Q: What is the starting design, and how does it sit?

A: It is a nanobody against a DnaA N-terminal domain-containing protein from Bacteroidota. All structures and binding effects here are inferred by computation, not observed.

Target: MTALTVWNNCLSFVKDNIQLQAYKTWFEPIIPIKLQDNILSVQVPSKFFYEWLEEHYVKLLKVALTKELGKDAKLVYIIKMENNYGK

Starting nanobody: QVQLVESGGGPVEAGGSLRLSCAASGRTDGIFLMAWFRQAPGKEREFLSVLIWVLGLISIADSVKGRFTMSRDPAKITVYLQMNGLKPEDTAVYYCAAQTSGGHVLVEEPSSYDDWGQGTQVTVSS

Modelled complex:
Amino acid sequence: MTALTVWNNCLSFVKDNIQLQAYKTWFEPIIPIKLQDNILSVQVPSKFFYEWLEEHYVKLLKVALTKELGKDAKLVYIIKMENNYGK
Amino acid sequence: QVQLVESGGGPVEAGGSLRLSCAASGRTDGIFLMAWFRQAPGKEREFLSVLIWVLGLISIADSVKGRFTMSRDPAKITVYLQMNGLKPEDTAVYYCAAQTSGGHVLVEEPSSYDDWGQGTQVTVSS
Repeated sequence: MTALTVWNNCLSFVKDNIQLQAYKTWFEPIIPIKLQDNILSVQVPSKFFYEWLEEHYVKLLKVALTKELGKDAKLVYIIKMENNYGK
Repeated sequence: QVQLVESGGGPVEAGGSLRLSCAASGRTDGIFLMAWFRQAPGKEREFLSVLIWVLGLISIADSVKGRFTMSRDPAKITVYLQMNGLKPEDTAVYYCAAQTSGGHVLVEEPSSYDDWGQGTQVTVSS
């Protein structure tokens, strides 16, 4: 399975368990980057996003990731500044 | 526990280049992340780059993208930081850091890393 497929499955679960505005605010900006074995890396817009997700949604994320990748699933967050092609 | 040894620092003129190395030893079979940070006097540690070992994924901080590149030696647990176009503002102690498997970590955060080298000084003269 690809990182995009796994993440979209996780998001489908998340979307059913939180209010739509919270989903749009905190989960839609997350970009899946790479998956190998049980390790998924994702890009978040800022450290504040990472802190908010881990403070408020860590249990939900763990359930979603466990369903897709098993009990030993690992999630890695990366802040990647947007690179404009004209820069 | 992982022991990390940085090398390759020193004085360099502005516009010059340096290549830093970080060799890992000890219990290296659990290494999940290896990263470069730097700390200038009076400032907090600044994230520069990370390798997510199993994924082979490298991410570089935007502040140094285009000037710094990270790589690894495929034959041993060693990472490199190639630094080009050095400026006086790059003067700092450069640290290598490692993290063994944890999950739910932010790669740019110093608190995500369990083991740190003693650092190597880079001094860029104008």

Numbering runs sequentially along each chain, not by an antibody scheme. The binder's CDR3 pairs backbone to backbone with the target strand carrying L75 and Y77. Its CDR1 and CDR2 rest on neighbouring strand residues, including the target's I33, Q36 and I39.

Q: What does E to S at binder position 109 do? This CDR3 glutamate forms a salt bridge with the target's K47.

A: It is predicted to weaken binding. Serine makes no steady contact, and although the binder's V54 gains a backbone hydrogen bond to the target's Q36, losing the charge pair probably costs more.

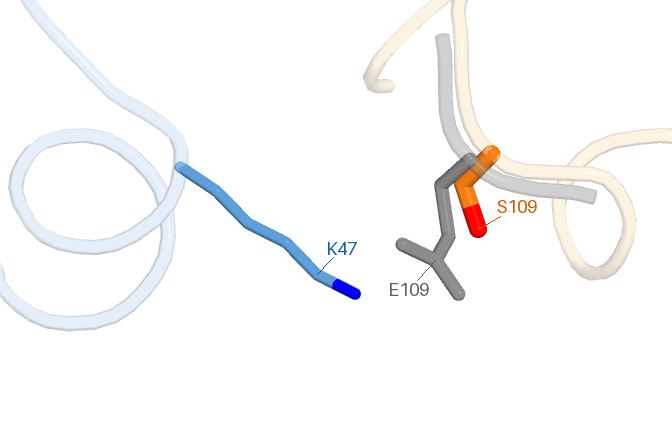
E to S at position 109 beside the target's K47, with the old side chain gray, the new one orange and target residues blue. The close-ups each come from a single predicted structure, whose polar contacts are dashed; only those that persist from model to model count as bonds in the text.

Q: Suppose that mutation comes with V to W at position 54, where CDR2 rests against the target's I39?

A: The variant is predicted to bind far worse than the incumbent, still the starting design, and has no reliable pose. The serine alone cost less, so tryptophan's bulk probably adds to the damage.

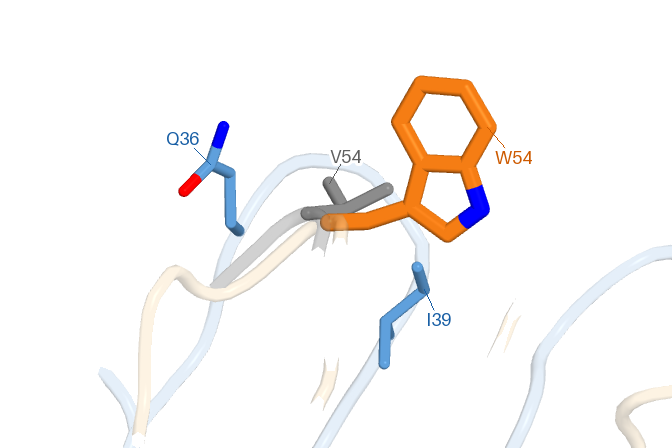
V to W at position 54, with the target's Q36 and I39.

Q: The binder's L106 nestles among the target's K47, Y50, Y77 and I79. What about L to V there?

A: Predicted binding is greatly reduced, and no dependable complex emerges. Valine is shorter and branches near the backbone, so it may not fill this largely hydrophobic pocket.

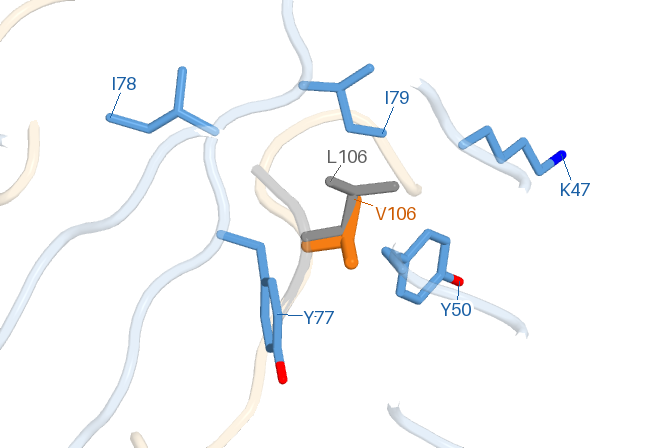
L to V at position 106, with the target's K47, Y50 and Y77 to I79.

Q: And L to K at that position, plus G to I at position 56, which only grazes the target's K34?

A: The pair comes out far behind in the prediction, with its placement uncertain. Lysine would bring positive charge into a greasy pocket beside the target's K47, but the two mutations' effects cannot be separated.

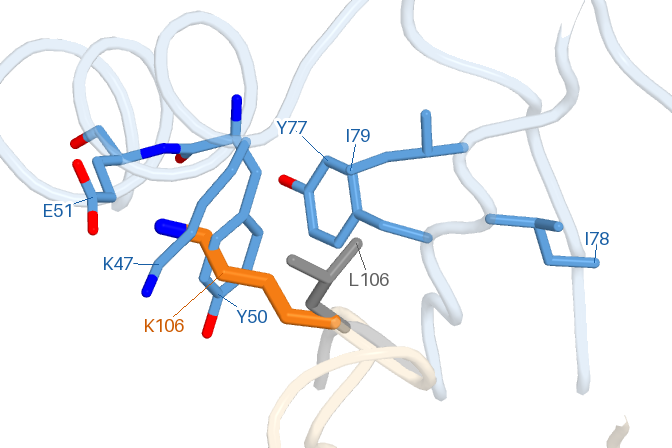
L to K at position 106, laid onto the earlier pose, with target residues including K47, Y50 and Y77.

Q: What of G to N at position 56, with G to S at position 103? The latter glycine, in CDR3, brushes the target's K74 and L75.

A: Together they are predicted to strengthen binding, and this variant becomes the incumbent. N56 still only grazes the target's K34, while S103 takes over a backbone hydrogen bond to the target's L75 from the binder's H104. The binder's G102, V54 and V105 gain contacts with the target's K74, Q36 and V76 respectively, though L57 leaves I33. The strand pairing may be better seated, but this variant alone cannot credit either mutation.

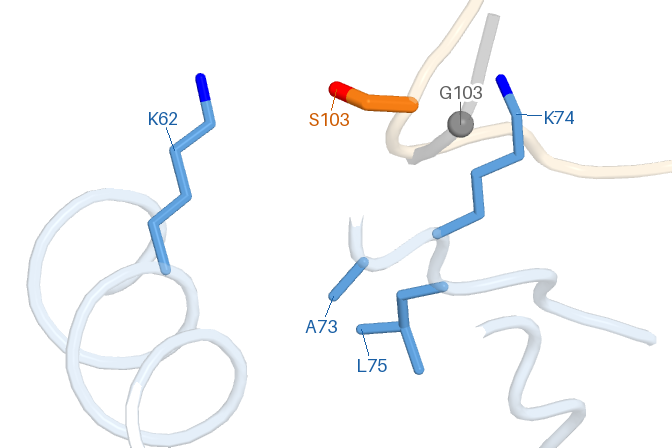
G to S at position 103, with the target's K62 and A73 to L75.

Q: With S103 bonded to the backbone of the target's L75, how does S to R fare?

A: It is predicted to bind much worse, and no trustworthy pose is found. A long, positive side chain may be unwelcome near the target's K62 and K74.

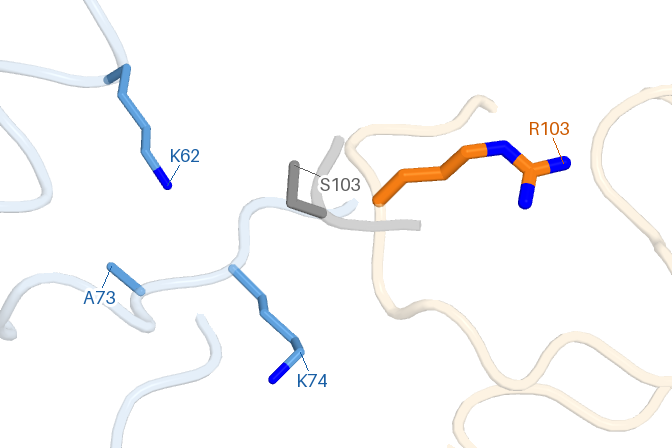
S to R at position 103, with the target's K62, A73 and K74.

Q: And replacing the same serine with an uncharged ring, S to Y?

A: Predicted binding is sharply reduced. Tyrosine leans on the target's K74, but the backbone bond to L75 is gone. The binder's H104 picks up the target's Y50 and V58, and the binder's D62 nears the like-charged target E82. Bulk here seems to disturb the fit even without charge.

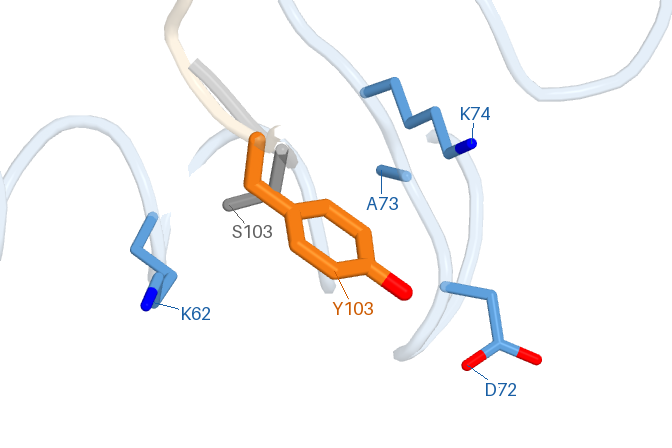
S to Y at position 103, with the target's K62 and D72 to K74.

Q: What about V to F at position 54 with L to S at position 55? The valine touches the target's Q36 and I39; the leucine covers K34, L35, Q36 and I39, with a backbone hydrogen bond to K34.

A: The variant falls far behind in the prediction and has no settled pose. Crowding from phenylalanine, lost leucine packing, or both could be responsible.

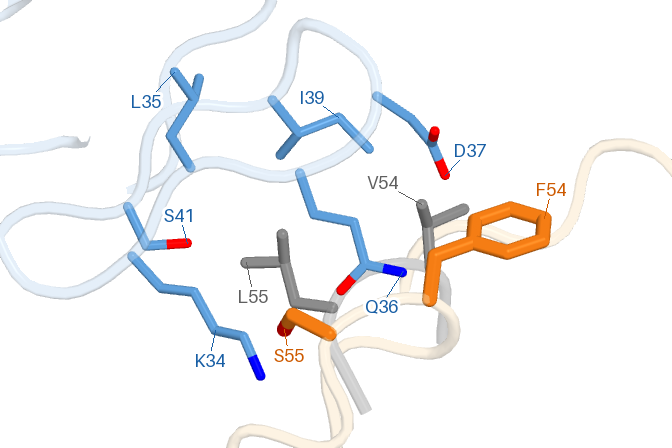
V to F at position 54 and L to S at position 55, with target residues including K34, Q36 and I39.

Q: How does L to V at position 106 behave in the present incumbent, where leucine still contacts the target's K47, Y50, Y77 and I79?

A: Again it is predicted to weaken binding greatly, leaving no credible pose. In both backgrounds, the pocket appears to need leucine's reach.

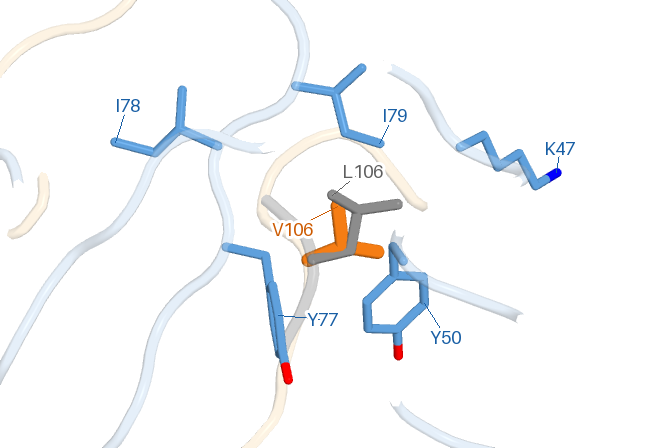
L to V at position 106, with target residues including Y50, Y77 and I79.

Q: And E to R at position 109, the salt-bridge partner of the target's K47?

A: That is predicted to bind far worse, with no clear placement. Serine merely removed the attraction, whereas arginine probably turns it into repulsion.

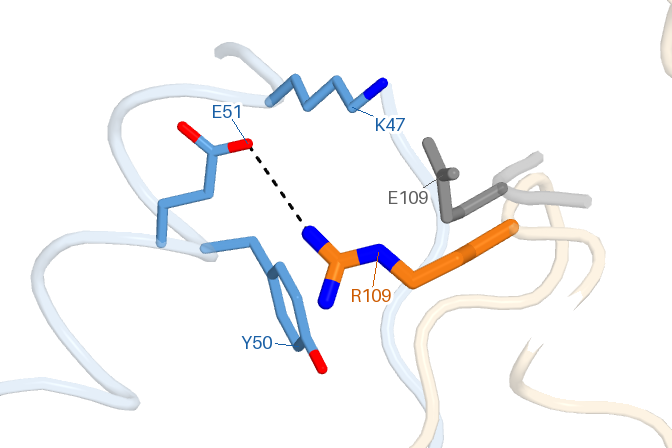
E to R at position 109, with the target's K47, Y50 and E51.

Q: The binder's T100, in CDR3, has no lasting target contact. What does T to S do?

A: Predicted binding is improved, and the mutation joins the incumbent. Serine only skims the target's K74, so contacts do not explain the gain. Losing a methyl group might let the loop settle more easily.

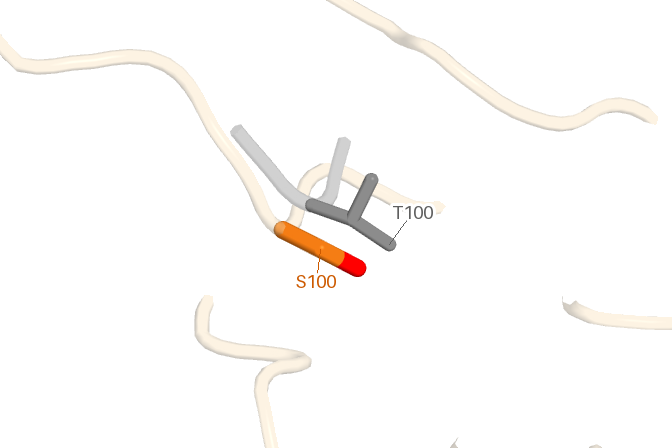
T to S at position 100, with no target residue close enough to draw.

Q: What about E to S at position 108? The glutamate lies against the target's I78 and I79 and hydrogen-bonds to the backbone of I79.

A: It comes out behind in the prediction. Serine scarcely reaches I79. Further along, the binder's V105 leaves the target's V76, S103 trades its backbone pairing with L75 for a side-chain bond, and S103 and H104 add contacts with K74 and Y50. Glutamate's length probably helps secure this end of the strand.

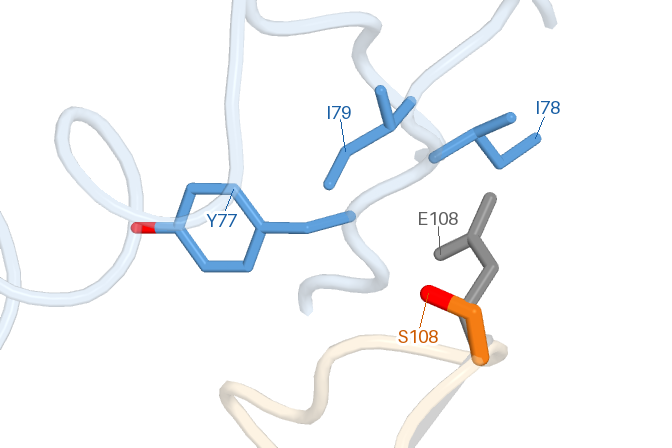
E to S at position 108, with the target's Y77, I78 and I79.

Q: In the incumbent, CDR2's L57 touches the target's M81. What follows from L to D?

A: Predicted binding drops steeply. Aspartate forms a salt bridge with the target's K34, and the binder's H104 reaches L61. However, the binder's I52 loses the target's V76, and V54 loses Q36 and I39. The new charge pair seems to come at the expense of CDR2's packing.

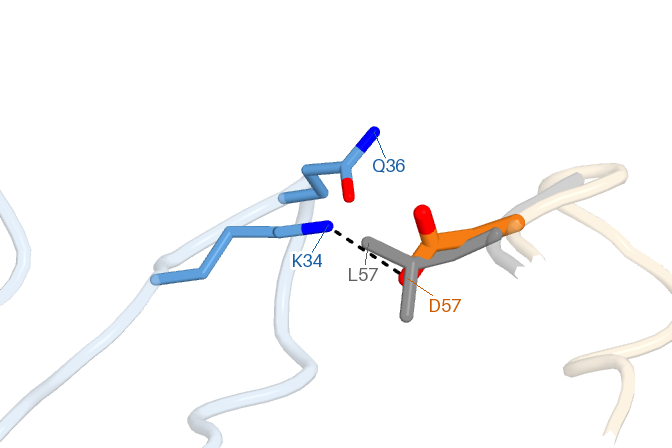
L to D at position 57, the old binder laid onto the new pose, with the target's K34 and Q36.

Q: What if S to G at position 103 restores the original residue where serine pairs with the target's L75?

A: The variant is predicted to bind much worse. Glycine only brushes the target's K74 and L75, and the binder's G102 and I52 lose their holds on K74 and V76. This isolates serine's contribution in the current design: it probably steadies the backbone better than glycine, without the bulk of arginine or tyrosine.

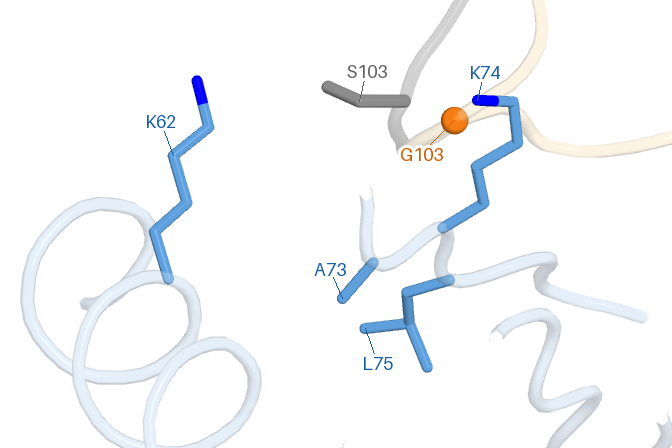
S to G at position 103, with the target's K62 and A73 to L75.

Q: And V to N at position 54, against the target's Q36 and I39?

A: Predicted binding is essentially unchanged, so the incumbent keeps valine. Asparagine retains I39 but loses Q36. Given the variants with large rings here, modest size may matter more than hydrophobicity.

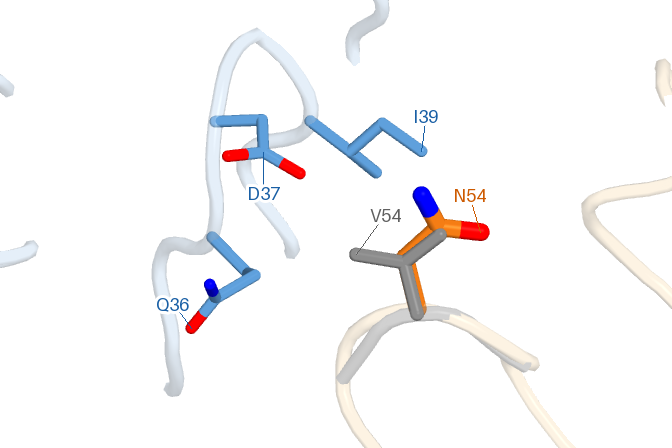
V to N at position 54, with the target's Q36, D37 and I39.

Q: CDR1's F32 currently meets the target's I39 and K74. How does F to L fare?

A: It comes out ahead in the prediction and becomes the incumbent. Leucine keeps both contacts and adds the target's V76, while the binder's L57 regains I33. A smaller, flexible hydrophobic side chain may fit this surface more snugly.

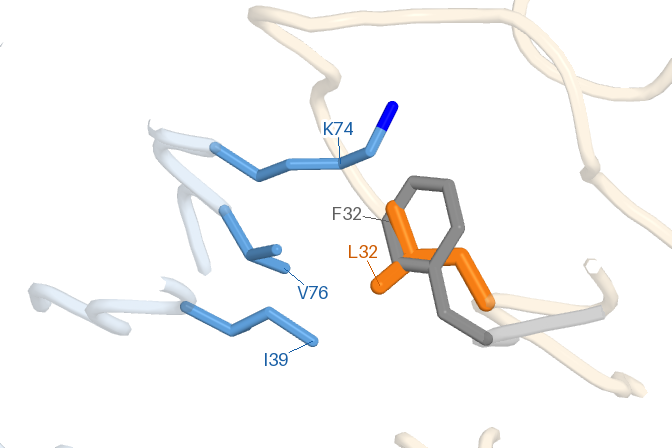
F to L at position 32, with the target's I39, K74 and V76.

Q: What about L to I at position 55, where leucine spans the target's K34, L35, Q36 and I39?

A: It is predicted to weaken binding severely. Isoleucine keeps only the packing and backbone bond with K34, and the binder's L57 loses its own contact with that lysine. The two side chains are similar in size, so branching near the backbone is the likely problem.

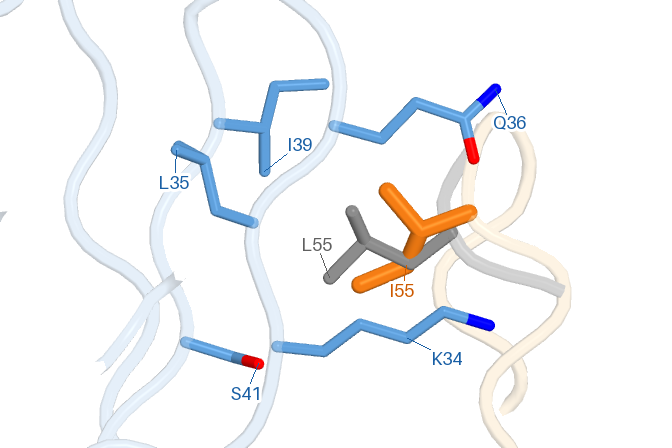
L to I at position 55, with target residues including K34, L35, Q36 and I39.

Q: Which design is best overall?

A: The one carrying F to L at position 32, G to N at 56, T to S at 100 and G to S at 103. It is predicted to bind far better than the start, with a confidently modelled interface.

Final nanobody: QVQLVESGGGPVEAGGSLRLSCAASGRTDGILLMAWFRQAPGKEREFLSVLIWVLNLISIADSVKGRFTMSRDPAKITVYLQMNGLKPEDTAVYYCAAQSSGSHVLVEEPSSYDDWGQGTQVTVSS

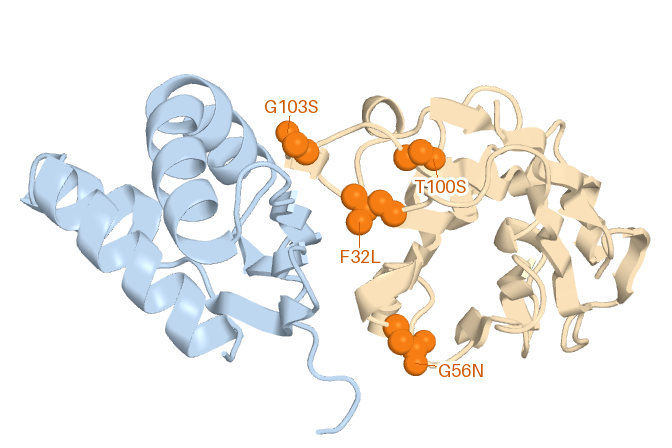
The whole final complex, target pale blue and binder pale orange, with side chains that differ from the start as orange spheres.

Q: What does this target want from a binder?

A: The predictions favor a CDR3 that pairs with the target's strand at L75 and Y77, through the backbones of binder residues 103, 105 and 107. Along it they favor serine at 103, leucine at 106 for the pocket by the target's Y50, Y77 and I79, glutamate at 108 to reach I79, and a negative charge at 109 facing K47. Serine also beats threonine at 100, for unclear reasons.

Over the target's patch from I33 to I39, they favor leucines at binder positions 32, 55 and 57, with a modest side chain at 54. They disfavor bulk or glycine at 103, a positive charge at 109, branching near the backbone at 55 or 106, probably large rings at 54, and a salt bridge at 57 that sacrifices nearby packing.